Side-chain swaps in a minibinder against a BlaI/MecI/CopY family regulator

The target is a BlaI/MecI/CopY family transcriptional regulator from Clostridia.

Target sequence: MSTENINIGEAELEIMKVVWKAKKPIGSSEIGKAVEHHGWKRTTIATFLVRLVEKGALASEKRGKSLYYTPLISAVAYKKAQVKNLVKTVFDGSAKDLVASLFEEKALTEDDIQELKAIFGDEEES

Starting binder sequence: SKAEAMKILIIKIFRKFYNIVDFILNGTEDEDNDPDYLARLQKKADELMSLFAQLRSVIIASGSPKAPTLVAQLDEWRRETQNVLNLVLSPN

Computed backbone of the complex, before any changes:
């Protein structure tokens, strides 16, 4: 629901960069021109745009037969949301595995584990 | 001891990473392109990577039969952490 939960794929991000740079509503034809070096078909670009609207990253409006897009999140807000998401991935991944391995070797205690969890848990729970 | 050194370095890495995340999340759009802001963030990132390198050295020096596994886990953690930093330090 919040901007911190919007997950934009690599291809979708290239489209978002075009929309952010436009600074005004931009049509699908102009977007296609800006990303033509990727070699994507128009239907592929349309699919990305539909997904970005569904995710709440873009708003669309019809202007005649064409759709025009404006960003609903700023580039800064997206970066902050991605930082939050990647931080969670870091602690659900190999950081957790390393901590578990060191706990098994008795290099960390249960109190140490709780201290580590609290560092980032305060940001989410308080 | 080696276990104590590992503990200290892991806690420092967690706290430093949190400090960096907090620094990023409190930034504004103007600060993202400010050379002084980016230089301060880069210095914090360098300090964090130094802590990863120190922990790596302590793991290797420990002589543990698990050292190769621990190093692999640490190296992946470092790479994941660098991905977070790259969102701000190396924008596309």
């Amino acid at each position: 629901m919040s901007t911190e939960n919007i997950n934009i794929g690599e291809a979708e991000l290239e489209i978002m960069k075009v929309v952010w740079k436009a600074k005004k509503p931009i049509g699908s034809s102009e977007i296609g021109k800006a990303v033509e070096h990727h070699g994507w078909k128009r239907t592929t670009i349309a699919t990305f745009l539909v997904r970005l609207v569904e995710k709440g990253a873009l708003a669309s409006e019809k202007r005649g037969k064409s759709l025009y897009y404006t960003p609903l999140i700023s580039a800064v807000a997206y970066k902050k949301a991605q930082v939050k998401n990647l931080v969670k991935t870091v602690f659900d991944g190999s950081a957790k595995d390393l901590v578990a391995s060191l706990f098994e070797e008795k290099a960390l205690t249960e109190d140490d584990i709780q201290e580590l969890k609290a560092i980032f848990g305060d940001e989410e729970e308080s | 001891s080696k276990a104590e050194a590992m503990k200290i370095l892991i806690i420092k890495i967690f706290r430093k990473f949190y400090n960096i995340v907090d620094f990023i999340l409190n930034g504004t759009e103007d600060e993202d392109n400010d050379p002084d802001y980016l230089a301060r963030l880069q210095k914090k990132a360098d300090e964090l990577m130094s802590l990863f390198a120190q922990l790596r050295s302590v793991i290797i020096a420990s002589g543990s039969p698990k050292a190769p596994t621990l190093v692999a886990q640490l190296d992946e953690w470092r790479r994941e952490t660098q991905n977070v930093l790259n969102l701000v330090l190396s924008p596309n």

All structures and binding effects described here are computed, not measured.

Trial 1. If M6V and D32E are applied to the starting binder, predicted binding goes up. In the first helix, Met6 only grazes target Leu102 and Ala107, whereas Val6 rests against Leu102. In a loop, Asp32 scarcely reaches target Lys79, while the longer Glu32 forms a salt bridge with it and meets target Val76. Binder Ala3 loses target Ala107. Either swap could explain the gain, and both are carried forward in the best design so far.

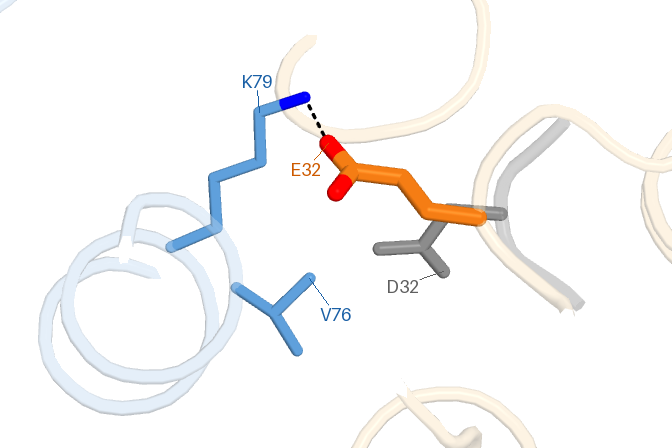
D32E beside target Val76 and Lys79, with the old side chain gray, the new one orange and target residues blue. In every panel, a dashed line is a polar contact in that particular model; the text follows the consensus of the predictions, so the two can differ.

Trial 2. Binding-wise, the variant with L55N and L87D is predicted to be severely impaired. Binder Leu55, in the second helix, only brushes target Leu98, but Leu87, in the third, lies against target Gln82, Val83 and Leu86. The variant cannot be placed reliably, so its contacts are unknown. A charge on that largely nonpolar patch is probably costly, though Asn55 might also disturb the binder's fold. Both swaps are dropped.

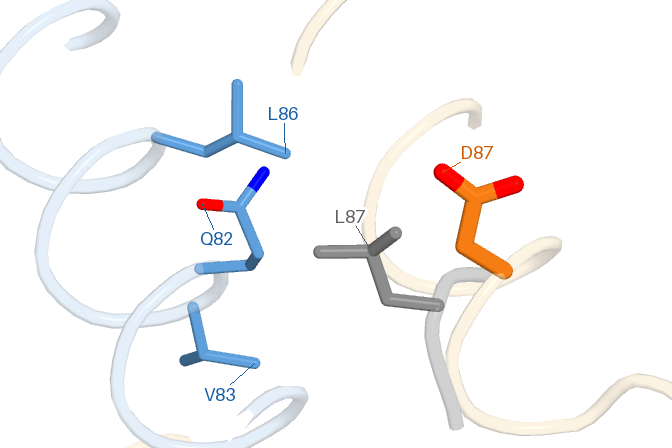
L87D laid onto the earlier design's pose, with target Gln82, Val83 and Leu86.

Trial 3. If S64D is engineered into the binder, the target is expected to find it a looser partner. Loop residue Ser64 sits at the edge of contact with target Glu105, and Asp64 brings a negative charge close to that glutamate. Repulsion between the carboxylates is the likely cause, and Ser64 stays.

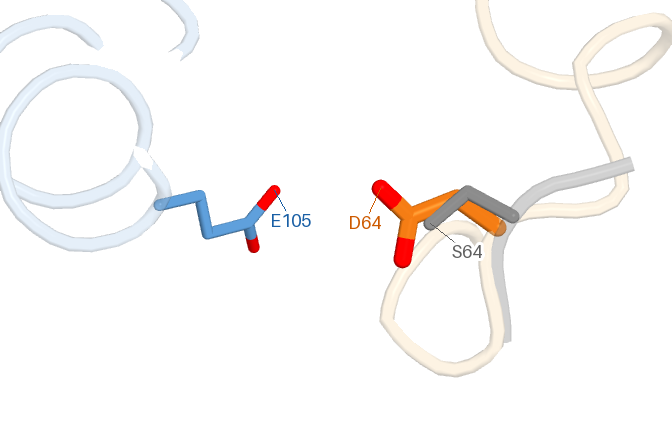
S64D beside target Glu105.

Trial 4. V6I gives no real change in predicted binding. Both side chains are branched and hydrophobic, and both lean on target Leu102. The extra carbon finds no new partner, and Val6 stays.

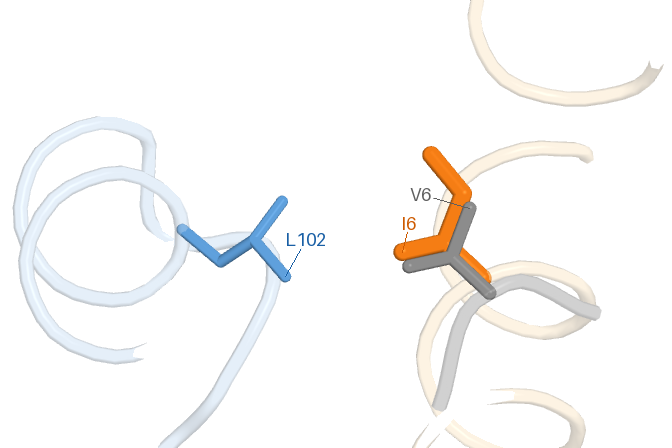
V6I next to target Leu102.

Trial 5. If S64N is applied, computed binding stays about flat. Asn64 hydrogen-bonds to target Glu105, and binder Lys66 gains a salt bridge to the same residue. Asparagine is close to aspartate in size but neutral, which supports charge as the problem in trial 3. The swap is not kept.

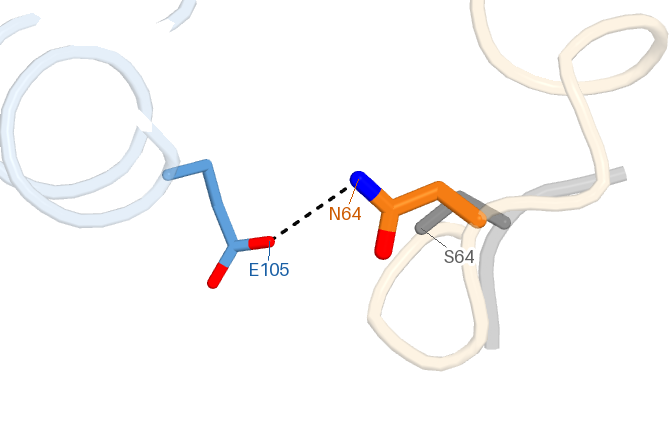
S64N beside target Glu105.

Trial 6. In predicted binding, the K7R variant is essentially unchanged. Lys7, in the first helix, contacts target Leu108 and forms a salt bridge with target Asp112. Arginine does the same and also bridges to target Glu115. Exposed ion pairs compete with water, which may be why the addition brings so little. Lys7 stays.

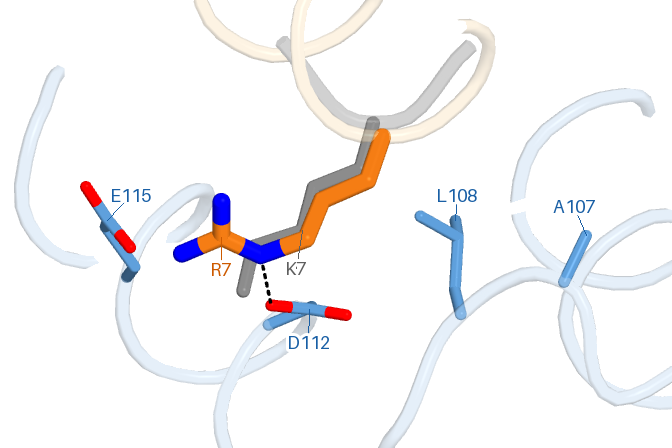
K7R among target Ala107, Leu108, Asp112 and Glu115.

Trial 7. With E29H built in, the binder is modelled as much the same partner. Loop residue Glu29 hydrogen-bonds to target Ser74 and touches target Val76, while histidine makes no lasting contact with the target. These loop interactions therefore seem dispensable. The swap is not carried forward.

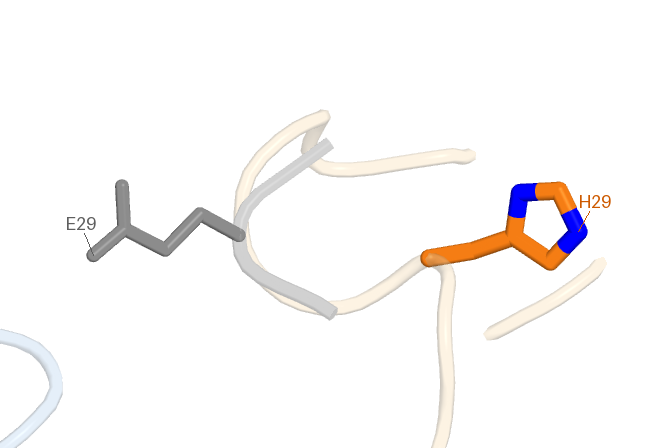
E29H, with the old binder laid onto the new pose and no target residue near enough to draw.

Trial 8. I24D brings no clear change in computed binding. Ile24, in the first helix, rests on target Val83, whereas aspartate only skims Val83 and nearby Lys80. Elsewhere, binder Glu32 gains a salt bridge to target Lys80, and binder Val88 picks up target Lys79 and Val83. These adjustments may offset the lost hydrophobic contact. Ile24 stays.

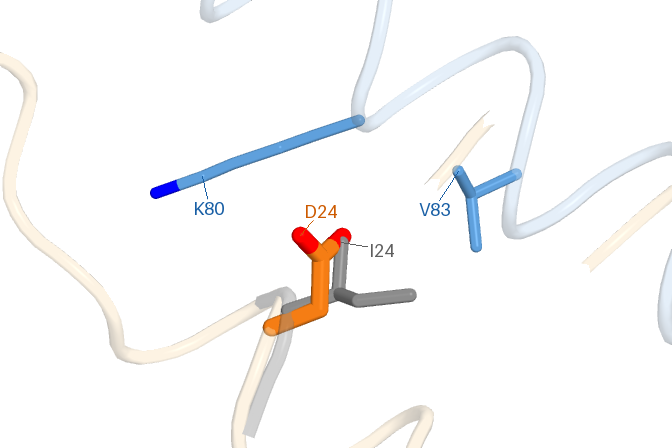
I24D near target Lys80 and Val83.

Trial 9. If Y18K and L70I are applied together, predicted binding stays roughly level. In the first helix, Lys18 lies against target Ile119 and Phe120, as tyrosine does. In the third, Ile70 keeps leucine's contacts with target Ser101 and Leu102 but loses Leu98. The swaps could each be neutral or could cancel, and the pair is set aside.

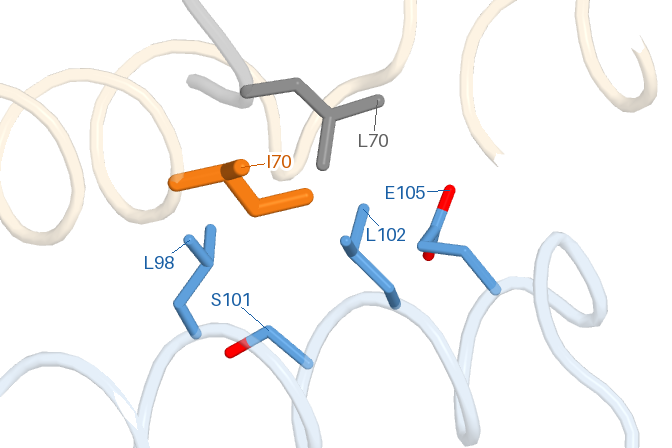
L70I with target Leu98, Ser101, Leu102 and Glu105.

Trial 10. Binding-wise, the F17I variant is predicted to be about the same. Phe17, in the first helix, contacts target Val87, Phe91 and Phe120, while isoleucine meets target Leu86, Val90 and Phe120. This broad hydrophobic surface apparently accepts either shape, with nearby binder residues changing partners too. Phe17 stays.

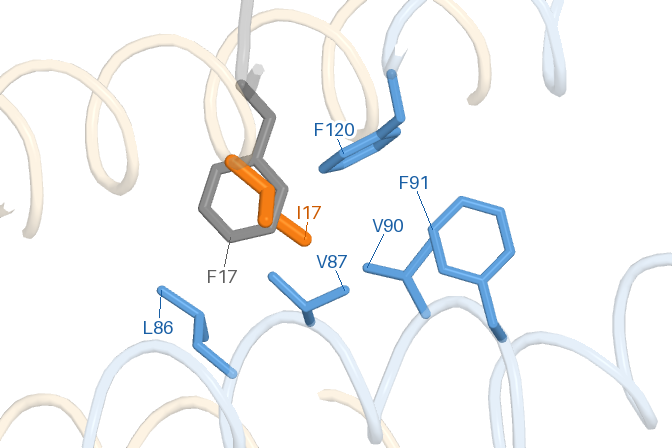
F17I among target Leu86, Val87, Val90, Phe91 and Phe120.

Trial 11. If W77F is engineered into the binder, the target is predicted to find it a tighter partner. Trp77, in the third helix, contacts target Ser94, Ala95 and Leu98. Phenylalanine keeps Ser94 and Ala95 and trades Leu98 for target Val90, while binder Leu25 gains target Val83. The smaller side chain may fit more comfortably against these target helices than the bulky indole. W77F joins the best design so far.

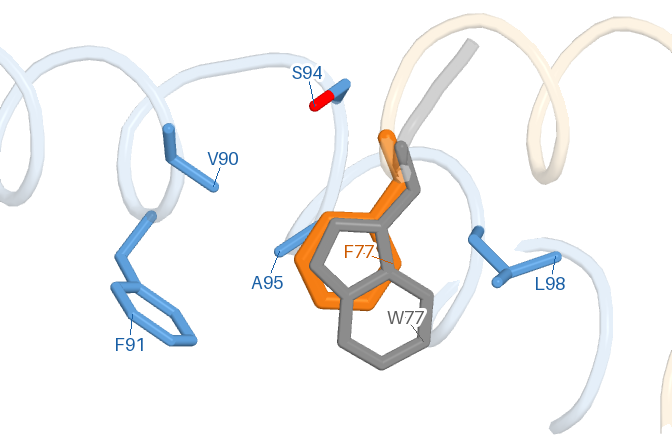
W77F with target Val90, Phe91, Ser94, Ala95 and Leu98.

Trial 12. Q73S makes no appreciable difference to predicted binding. Gln73, in the third helix, touches target Leu98 and hydrogen-bonds to target Ser101. The shorter serine keeps only the Leu98 contact, suggesting that the hydrogen bond is worth little on balance. Gln73 stays.

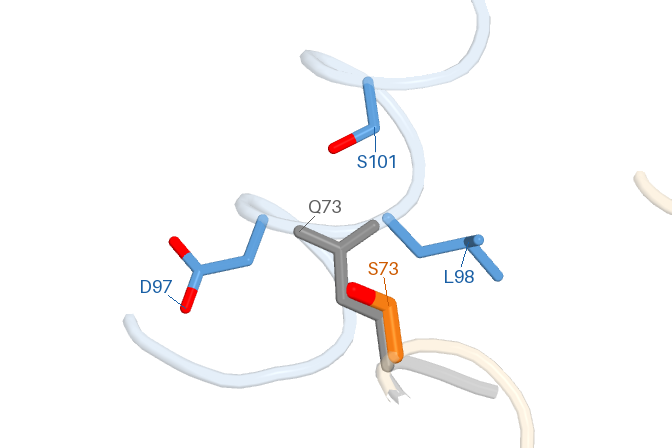
Q73S beside target Asp97, Leu98 and Ser101.

Trial 13. If F77L is applied, modelled binding stays about flat. Binder Phe77 touches target Val90, Ser94 and Ala95, and leucine retains only Ala95. A fairly large aliphatic side chain thus seems able to stand in for the ring, even with less contact. Phe77 stays.

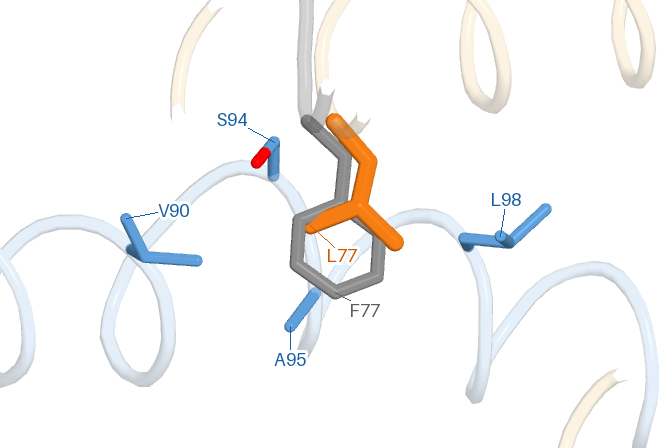
F77L with target Val90, Ser94, Ala95 and Leu98.

Trial 14. In computed binding, the L87V variant is essentially unchanged. Valine keeps target Gln82 and Val83 and exchanges target Leu86 for Lys79. A smaller nonpolar residue is tolerated here, which fits the suspicion about aspartate in trial 2 without proving it. Leu87 stays.

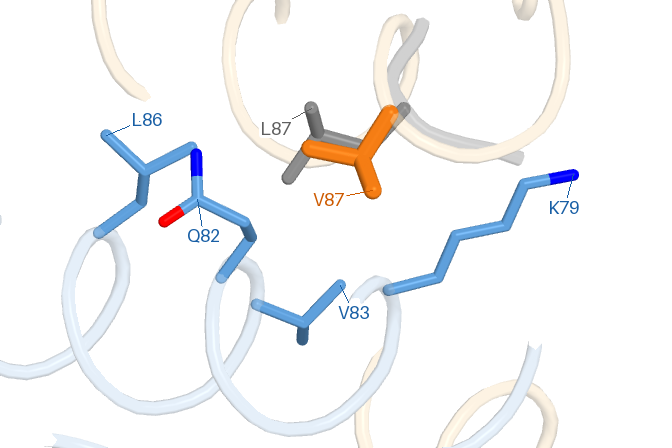
L87V among target Lys79, Gln82, Val83 and Leu86.

Trial 15. With Y18K alone built in, the binder is predicted to be a tighter partner. Like tyrosine, lysine lies against target Ile119 and Phe120, presumably using its hydrocarbon stem. The contacts change elsewhere: binder Phe17 gains target Leu86 and Val90, and binder Val21 gains target Val83, while binder Val84 and Leu87 lose some contact. The first helix may therefore seat better. Trial 9 included L70I and still had Trp77, so either could have masked the benefit. Y18K joins the best design so far.

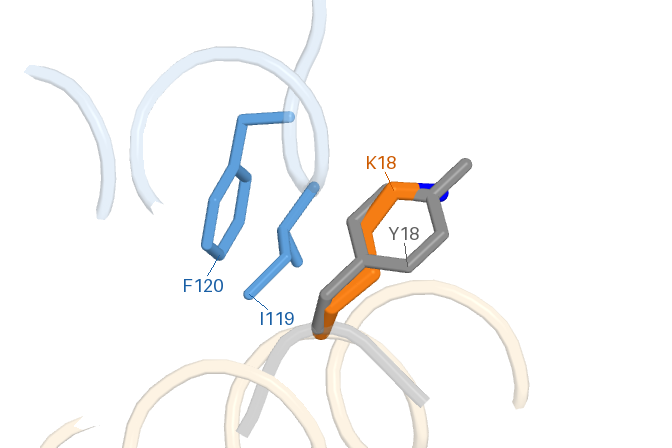
Y18K beside target Ile119 and Phe120.

Trial 16. E29W yields no real change in expected binding. Tryptophan keeps the contact with target Val76 but gives up the hydrogen bond to target Ser74. Binder Glu32 also loses Val76 and its salt bridge to target Lys79. The large ring may compensate, or these loop contacts may matter little. Glu29 stays.

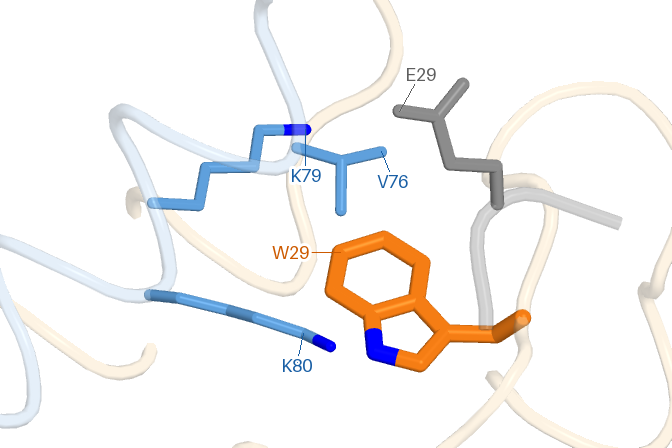
E29W near target Val76, Lys79 and Lys80, with the old binder laid onto the new pose.

Trial 17. If F14Y and L25E are applied, predicted binding goes down. Both sit in the first helix. Tyr14 keeps phenylalanine's contacts with target Phe91, Val99 and Leu116 and adds Ile119 and Phe120. Glu25 keeps a backbone hydrogen bond to target Lys80 but loses leucine's packing against Lys80, Val83 and Lys84. That loss could be responsible, as could a tyrosine hydroxyl in nonpolar surroundings. The trial cannot separate them, and both swaps are dropped.

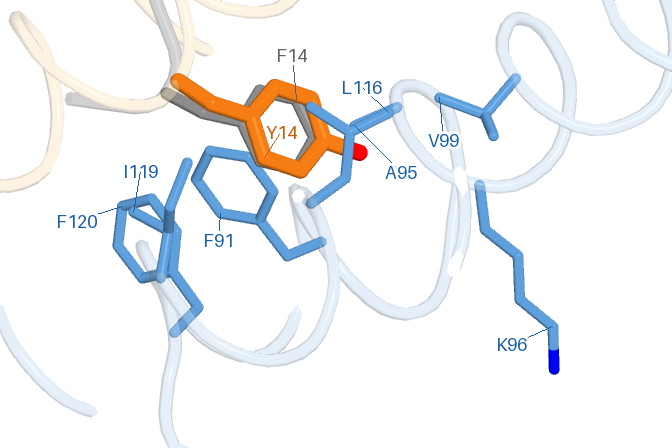
F14Y among target residues including Phe91, Val99, Leu116, Ile119 and Phe120.

Trial 18. Binding-wise, K7R on the best design so far is predicted to change little. Arginine reproduces lysine's contact with target Leu108 and its salt bridge to Asp112, this time without bridging to Glu115. Either positive side chain appears to serve, and Lys7 stays.

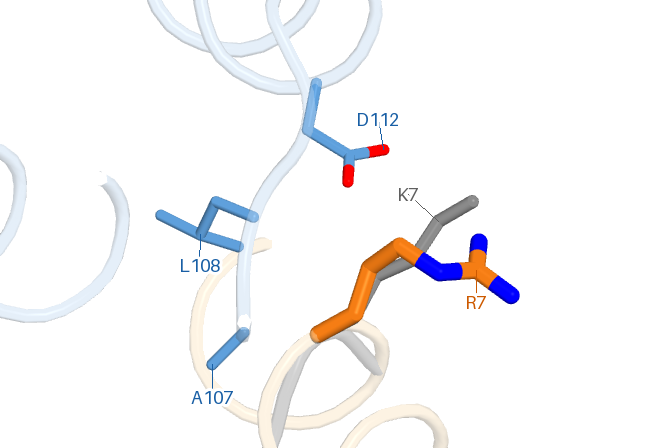
K7R with target Ala107, Leu108 and Asp112.

Trial 19. If F77V is engineered into the binder, the target is expected to find it a far looser partner. Valine touches target Ser94, Ala95 and Leu98, but Phe77's contact with target Val90 and backbone hydrogen bond to Ser94 are gone. Binder Glu80 loses Val90 too. The contacts alone do not explain so large a drop, since Leu77 gives up Val90 without penalty. Valine may be too short, or its branching near the backbone may suit the helix poorly. Phe77 stays.

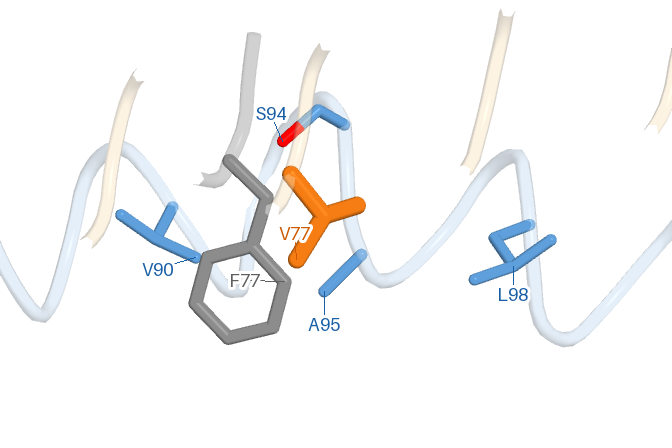
F77V with target Val90, Ser94, Ala95 and Leu98.

The best design overall is that of trial 15, which carries M6V, Y18K, D32E and W77F. It is predicted to bind far better than the starting design, and its interface is modelled with confidence.

Final binder sequence: SKAEAVKILIIKIFRKFKNIVDFILNGTEDEENDPDYLARLQKKADELMSLFAQLRSVIIASGSPKAPTLVAQLDEFRRETQNVLNLVLSPN

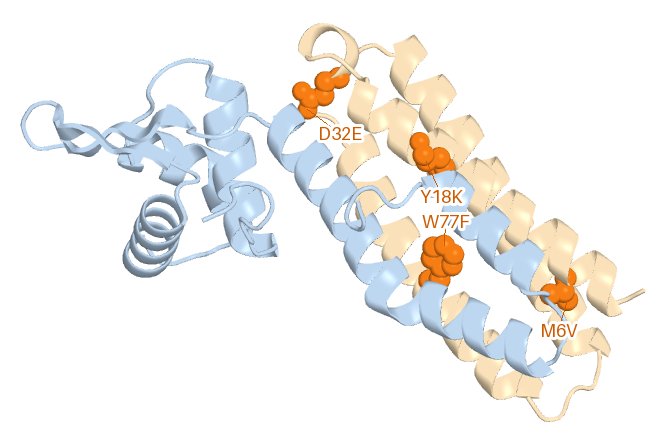
The final complex, with the target pale blue, the binder pale orange and side chains that differ from the start as orange spheres.

The predictions favor a binder whose first and third helices present hydrophobic side chains to the target's helices. Binder Val6, Phe14, Phe17, Val21 and Leu25 cover a surface that includes target Val83, Val87, Phe91, Leu102 and Phe120, and isoleucine also serves at 6 or 17. Position 77 is sensitive to size and shape: phenylalanine or leucine does best, tryptophan less well and valine poorly. Position 87 accepts leucine or valine.

Around this core, the predictions favor lysine over tyrosine at binder position 18, at least alongside Leu70 and Phe77. They accept lysine or arginine at 7, facing target Asp112, and a neutral polar residue at 64, facing target Glu105. Val6 and Glu32 are favored as a pair, while positions 24, 29 and 73 tolerate the swaps tried. Avoid Asp64, Val77, and the combinations L55N with L87D and F14Y with L25E.